The target is a DUF4252 domain-containing protein from Cetobacterium, possibly one domain of the full protein.

Target sequence: MKKILLFLFSLTLSASLLANSDNYNFPKLKEKMEKDGYKLEYVKKDEGFNFKKGDSHVEVTDYKTYAKLNDAIANSINLLEEKGFKLVTQECDFGNGILVFTNPSIKDYAFVLSANYKKNIMLNTGGSPKDVEFSVKTLQETLKPVKK

Starting binder sequence: MKLLKERLKTKEEALEFLRKNRGKIDPEIYKNAMEYVEKMSDEDFSKNKYISLALQGMFPYEKQ

Here is the predicted structure of the unmutated complex.
């Protein structure tokens, strides 16, 4: 079970990642995540970052273009469903898409796939519903406004 | 705002969806989405049933 979840994280599309730290108030984000028990596992300044807390984790990727982001979203949904995840919630907000998945074979676990179509970034986060709720809220709170 | 969860089965359906909703879509996102679908062959579009969910996630949402 847990090996399948780690495998899903490794299947995230790799893309040229610019400005992920520019998209977030990263010092505040890091502080909040670490206070909740997450550890920063990866930063590539213009590409993305990853936090992990036991079986919970967060990955943010800057895909640069709409086409790469849209492909990544579609492929991620396909892989999640191949692994038995079921889409349970779909919402859109201000150019953001939020998709919530659960898996009948994995208790107390939610996976969230979120996209910001103006910044061309994708959020992947999985873990207990409480951990996922925390990480989504924290990333939303530290996301910089879209420049005009 | 709730998006339609229905699969857009063909490239033509996706283009029509975008045109019908143009007034609700941020102009830059609309332009990029139209280019994305127009560049895609019918065969490539039909291979991934989840392209329509990704496209529908771009609906502009009025600020609360």
């Amino acid at each position: 079970m847990k090996k399948i979840l780690l495998f899903l994280f490794s299947l995230t599309l790799s893309a040229s990642l610019l400005a992920n730290s520019d998209n977030y108030n990263f010092p505040k984000l890091k502080e909040k995540m670490e206070k909740d028990g997450y550890k920063l596992e990866y930063v590539k300044k213009d590409e993305g970052f990853n936090f992990k807390k036991g079986d919970s984790h967060v990955e943010v990727t800057d895909y640069k273009t709409y086409a790469k982001l849209n492909d990544a979203i579609a492929n991620s949904i396909n892989l999640l469903e191949e692994k038995g995840f079921k889409l349970v919630t779909q919402e859109c907000d201000f150019g953001n898409g939020i998709l919530v998945f659960t898996n009948p074979s994995i208790k107390d676990y939610a996976f969230v796939l979120s996209a910001n179509y103006k910044k061309n970034i994708m959020l992947n986060t999985g873990g207990s519903p409480k951990d996922v709720e925390f990480s989504v809220k924290t990333l939303q709170e530290t996301l910089k406004p879209v420049k005009k | 705002m709730k998006l339609l969860k229905e699969r857009l089965k063909t490239k033509e359906e996706a283009l029509e969806f975008l045109r019908k909703n143009r007034g609700k879509i941020d102009p830059e996102i609309y332009k990029n989405a139209m280019e994305y679908v127009e560049k895609m062959s019918d065969e490539d579009f039909s291979k991934n049933k989840y392209i329509s969910l990704a496209l529908q996630g771009m609906f502009p949402y009025e600020k609360q």

The target's site comprises a helical stretch from Y66 to E81, strands carrying L87, Q90 and L99, and a loop bearing Y117 and K118. The minibinder has 64 residues, so any higher residue number belongs to the target. All structures and binding outcomes here are predicted by computer, not measured. Each variant is built on and compared with the baseline, the best design so far, and its substitutions are kept only if it improves on that design.

I29V+A33L+L53Y is a poorer predicted binder than the starting design. Originally, binder I29 rests against target Y117 and K118, A33 against Y66, and L53 against I77. The variant cannot be placed reliably on the target. Crowding at position 33 or 53 is plausible, but the three effects cannot be separated.

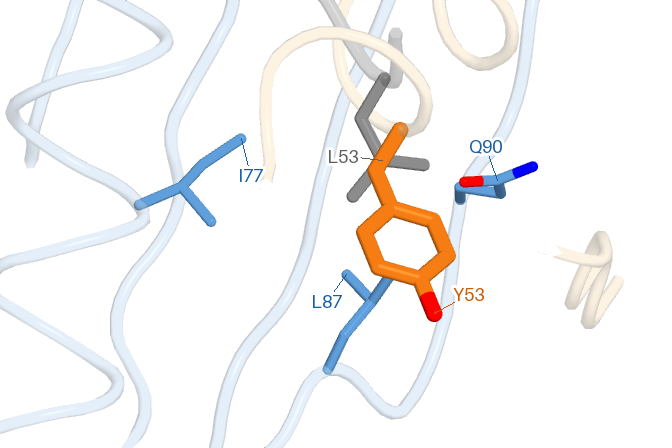
L53Y with target I77, L87 and Q90, showing the old side chain in gray, the new one in orange and target residues in blue. Throughout, dashed lines are the polar contacts of just the one model drawn; the text follows the consensus of the predictions, so the two can differ.

With D26N+I29Q+A33F, predicted binding is weaker, and no dependable pose emerges. D26N removes the charge behind a salt bridge to target K118, I29Q makes a hydrophobic contact polar, and A33F puts a ring where a methyl group meets target Y66. Any of these could contribute.

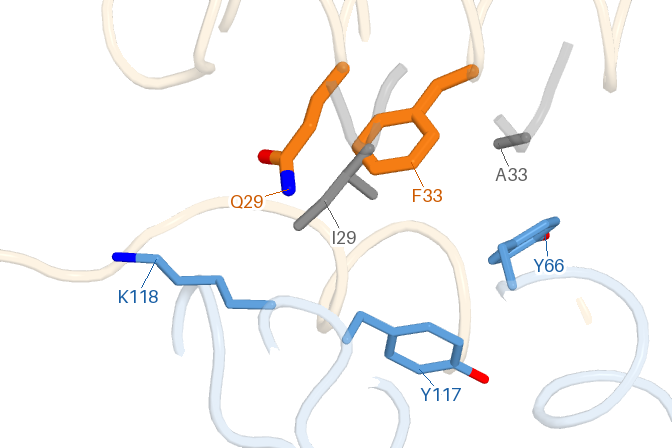
I29Q and A33F with target Y66, Y117 and K118.

Q64F is predicted to be harmless, though no improvement. Neither glutamine nor phenylalanine at the binder's C-terminus keeps a steady hold on the target, so the added hydrophobic surface apparently goes unused.

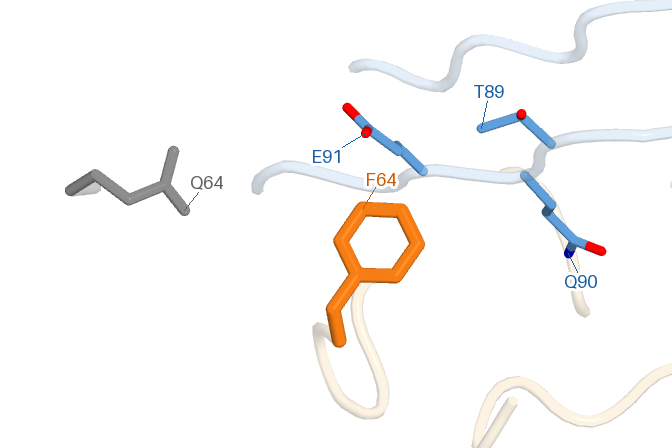
Q64F with target T89, Q90 and E91, the old binder overlaid on the new pose.

Y61N leaves predicted binding essentially unchanged. The binder's tyrosine lies against target D93 and F94, whereas asparagine only grazes C92, suggesting that the aromatic contact contributes little.

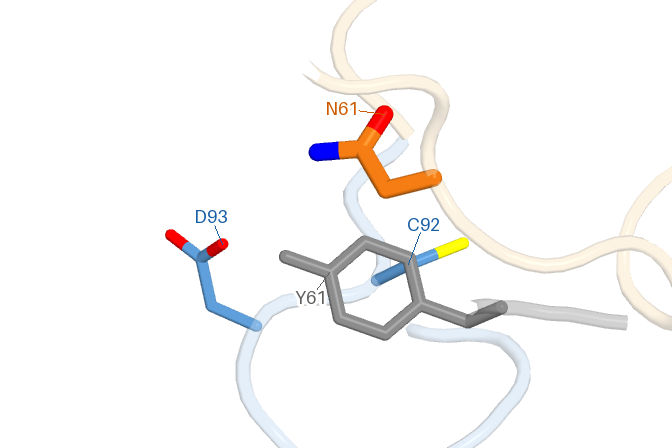
Y61N with target C92 and D93, the old binder overlaid on the new pose.

K5R is predicted to be helpful and enters the baseline. Lysine in this binder loop has no lasting target contact, while arginine just reaches target Q90. Its broad guanidinium group may suit that polar neighbor, but so faint a contact does not fully explain the gain.

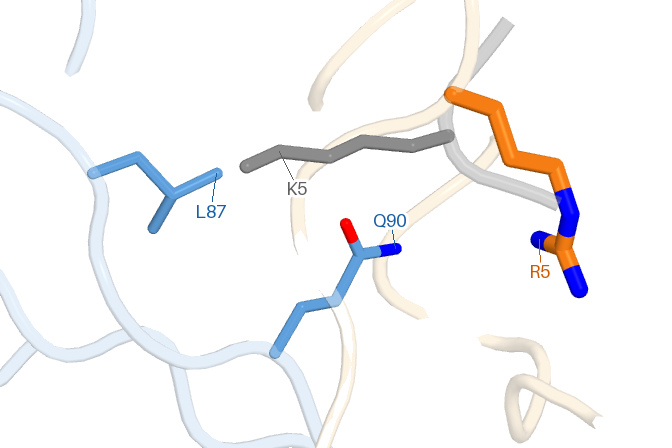
K5R with target L87 and Q90.

With G57A, the modelled interaction gets stronger, and the substitution is kept. Glycine in the binder's fourth helix only brushes target Q90, E91, C92, G97 and Y117, but alanine packs against L99. Its methyl group probably fills a small hydrophobic space, and may also steady the helix.

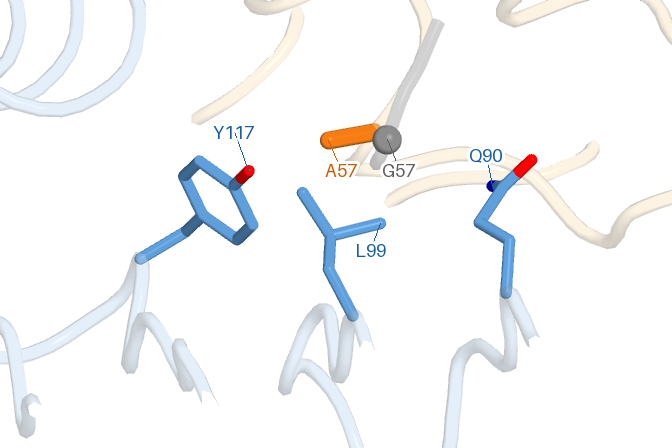
G57A with target Q90, L99 and Y117.

L4T+L55K+F59V is a far poorer predicted binder. In the baseline, binder L4 lies against target L87 and Q90, L55 skims Y66 and N70, and F59 skims C92. The variant has no trustworthy pose. Replacing three sizeable hydrophobic side chains could disturb either the interface or the binder's fold.

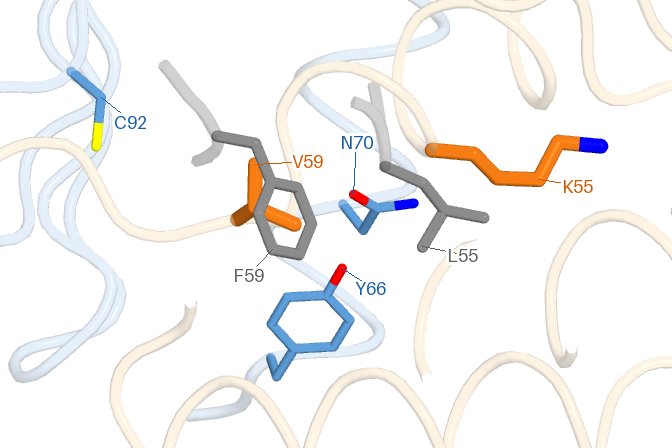
F59V and L55K with target Y66, N70 and C92, the variant overlaid on the earlier design's pose.

F59W makes predicted binding weaker. Either ring makes only glancing contact with target C92, but with tryptophan the pose shifts, bringing binder I29 against target K118 and binder P60 against target F94. The larger ring may force a less favorable overall fit despite these new contacts.

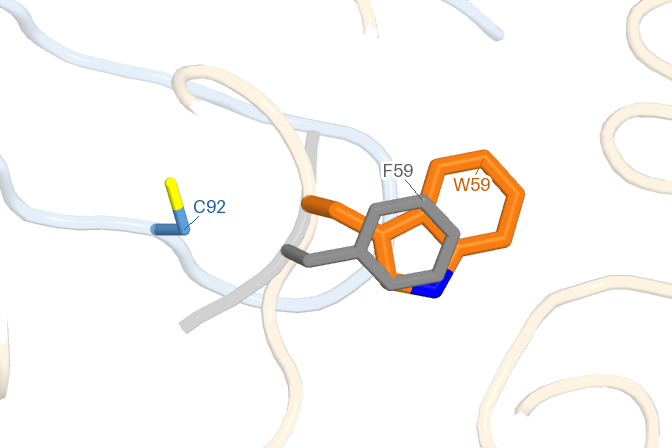
F59W with target C92.

M58W is predicted to be harmful. Methionine in the binder's fourth helix lies against target Y66 and Y117, and tryptophan keeps both contacts while adding a hydrogen bond to Y117. The contacts do not explain the loss, although a rigid ring may fit beside these tyrosines less easily than a flexible chain.

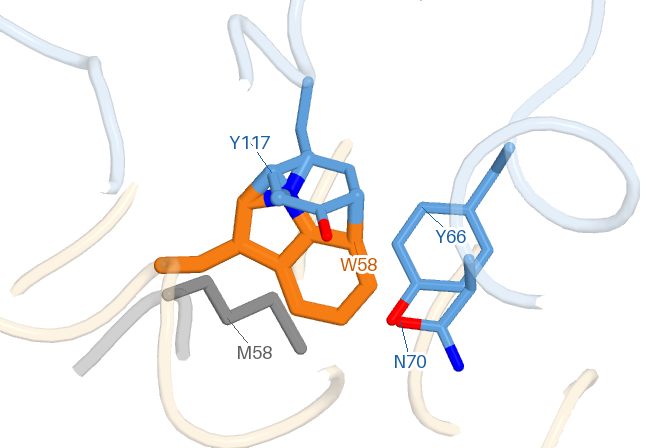
M58W with target Y66, N70 and Y117.

With L55A, the modelled interaction gets much weaker. Leucine only brushes target Y66 and N70, and alanine still brushes N70, yet the binder shifts. Its L4, Y50 and L53 lose their packing against target L87, A74 and I77, respectively, while its I51 and M58 find new contacts. L55 may therefore support the shape that positions other interface residues.

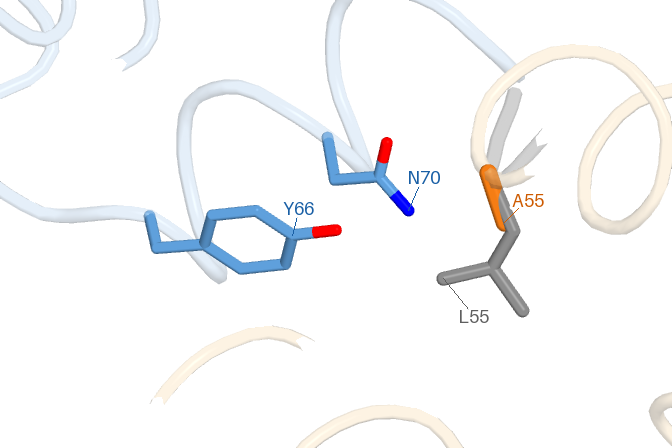
L55A with target Y66 and N70.

Predicted binding is far weaker with A33M. Like alanine, methionine in the binder's second helix meets target Y66, but binder M58 now loses Y66 and contacts target G97. The longer side chain seems to displace a neighbor from the tyrosine they share.

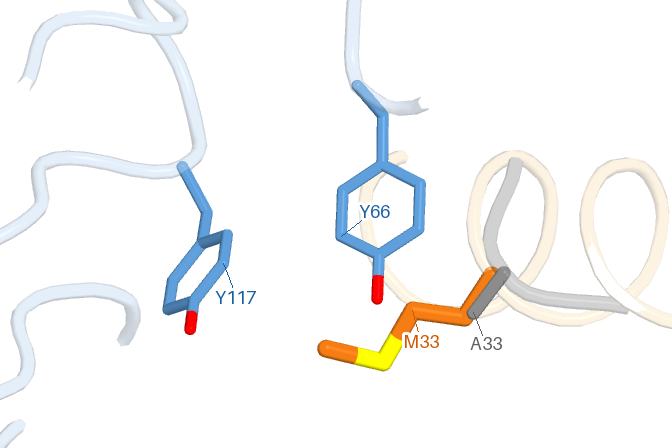
A33M with target Y66 and Y117.

I29W+A57N+M58F is a much poorer predicted binder. Binder W29 adds target Y66 and K118 to the existing Y117 contact, N57 trades L99 for a hydrogen bond to Q90, and F58 leaves Y66 for a patch including I73, L99 and A115. The pose shifts, and binder Q56 loses its backbone hydrogen bond to target Q90. Together, the larger residues touch more of the target but probably spoil the fit.

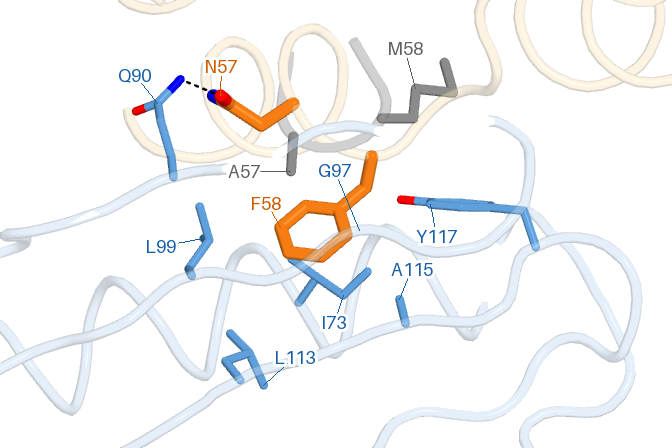
M58F and A57N with target I73, Q90, G97, L99, L113, A115 and Y117.

N32H makes no appreciable difference to predicted binding. Asparagine and histidine both rest against target Y66 from the binder's second helix, and the ring appears to offer nothing extra.

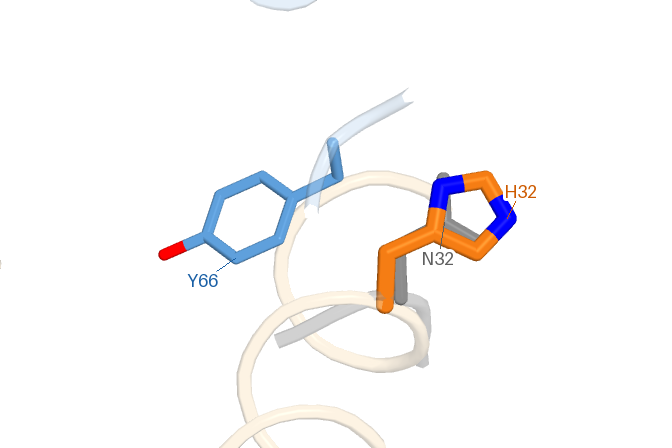
N32H with target Y66.

A54W is predicted to be very harmful. Alanine in the binder's fourth helix sits against target I73 and A74, and the variant has no reliable placement. There is probably no room for an indole ring where the helices approach so closely.

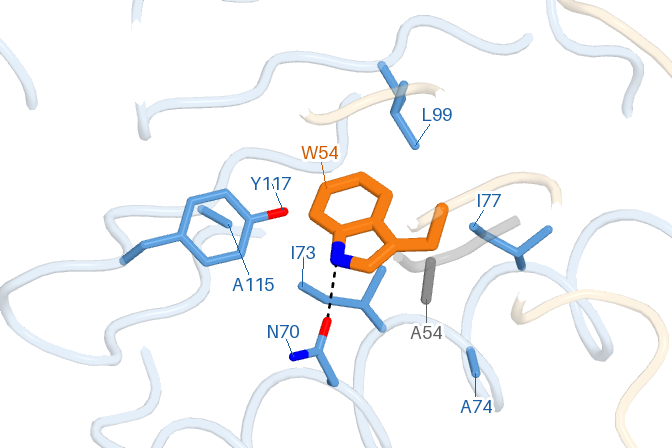
A54W with target N70, I73, A74, I77, L99, A115 and Y117.

With L4I, the modelled interaction stays about the same. The binder's leucine packs against target L87 and Q90, while isoleucine merely grazes Q90. Neighboring binder L3 gains contacts with target T89 and Q90, which may compensate.

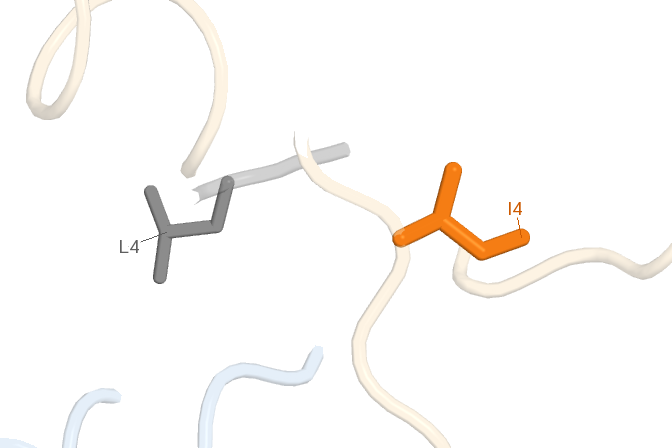
L4I, with the old binder overlaid on the new pose and no target residue close enough to draw.

A33F on its own makes predicted binding far weaker. Alanine's close fit against target Y66 gives way to an uncertain pose. Taken with A33M, this suggests that binder position 33 has little spare room, which could also account for the losses in the combinations containing A33L or A33F.

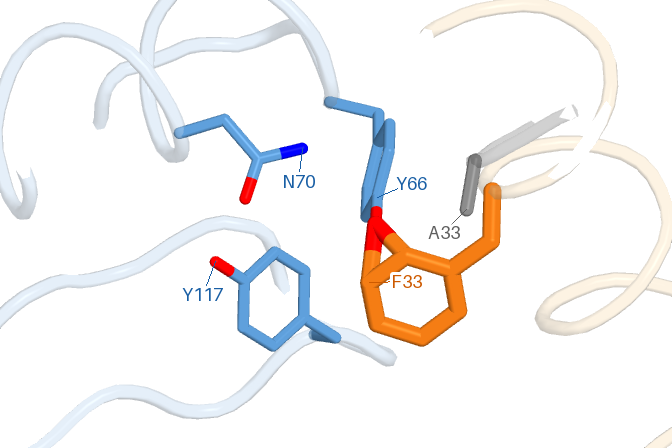
A33F with target Y66, N70 and Y117.

L53T is a better predicted binder and becomes the baseline. Threonine preserves leucine's contact with target I77. Elsewhere, binder M1 and R5 settle against target L80 and Q90, and binder A54 gains a backbone hydrogen bond to Y117. In exchange, A54 loses target A74, A57 loses L99, and Q56 loses its backbone bond to Q90. The smaller side chain may let the interface settle more favorably overall.

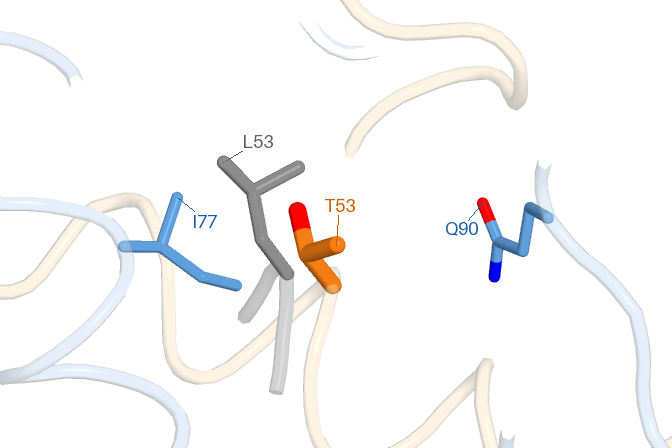
L53T with target I77 and Q90.

With I29V+M58Q+Y61P, the modelled interaction gets stronger, and all three substitutions are kept. Binder V29 contacts target K118 as well as Y117. Q58 retains methionine's packing against target Y66 and Y117 and adds a hydrogen bond to Y66, while P61 rests on E91 in place of tyrosine's light touch on Q90. Slender, polar glutamine plausibly suits the tyrosines, but no substitution can be credited alone.

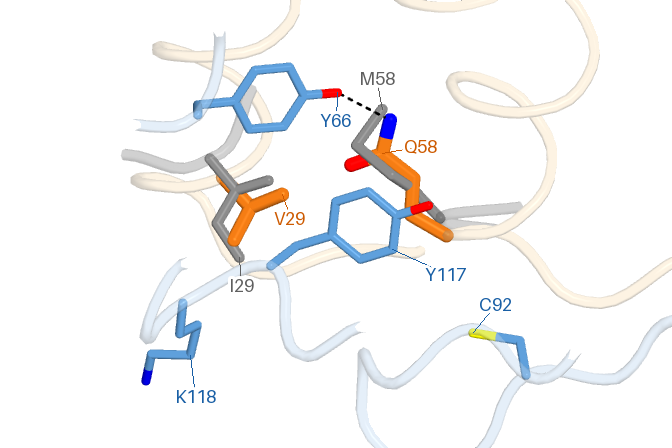
M58Q and I29V with target Y66, C92, Y117 and K118.

The best design overall carries K5R+I29V+L53T+G57A+M58Q+Y61P. It is a far better predicted binder than the starting design, and its interface is modelled with confidence.

Final binder sequence: MKLLRERLKTKEEALEFLRKNRGKIDPEVYKNAMEYVEKMSDEDFSKNKYISTALQAQFPPEKQ

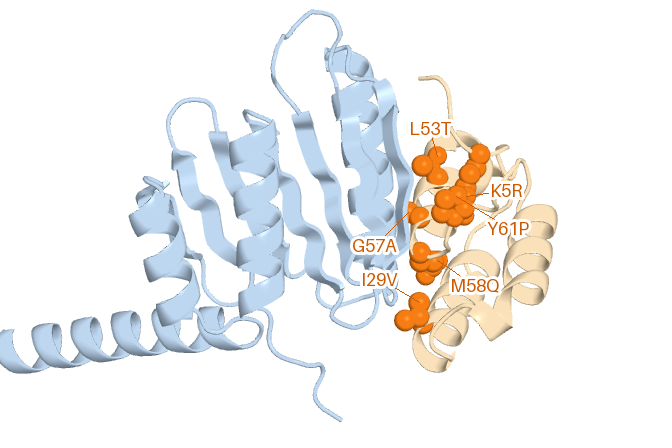
The final complex, with the target in pale blue, the binder in pale orange and side chains that differ from the start as orange spheres.

The predictions favor a binder whose helices present small side chains where they approach this target closely: alanine at 33 against target Y66, alanine at 54 against I73, alanine rather than glycine at 57 against L99, and threonine at 53 against I77. Beside target Y66 and Y117, they favor flexible methionine or glutamine at binder position 58 and a modest aliphatic residue at 29. They also favor arginine at 5, near target Q90, and leucine at 55, despite its slight direct contact.

Around this center, binder Y36 hydrogen-bonds to target N70 and D71, N48 to N75, and Y50 to E81. Binder D26 pairs with target K118, and binder M1 and L4 cover the region around target L87. These contacts appear worth preserving, although only position 4 is varied alone. The changes to avoid, as modelled, are bulky residues at 33 and 54, tryptophan at 58 or 59, and trimming L55 to alanine, even when such changes create new contacts.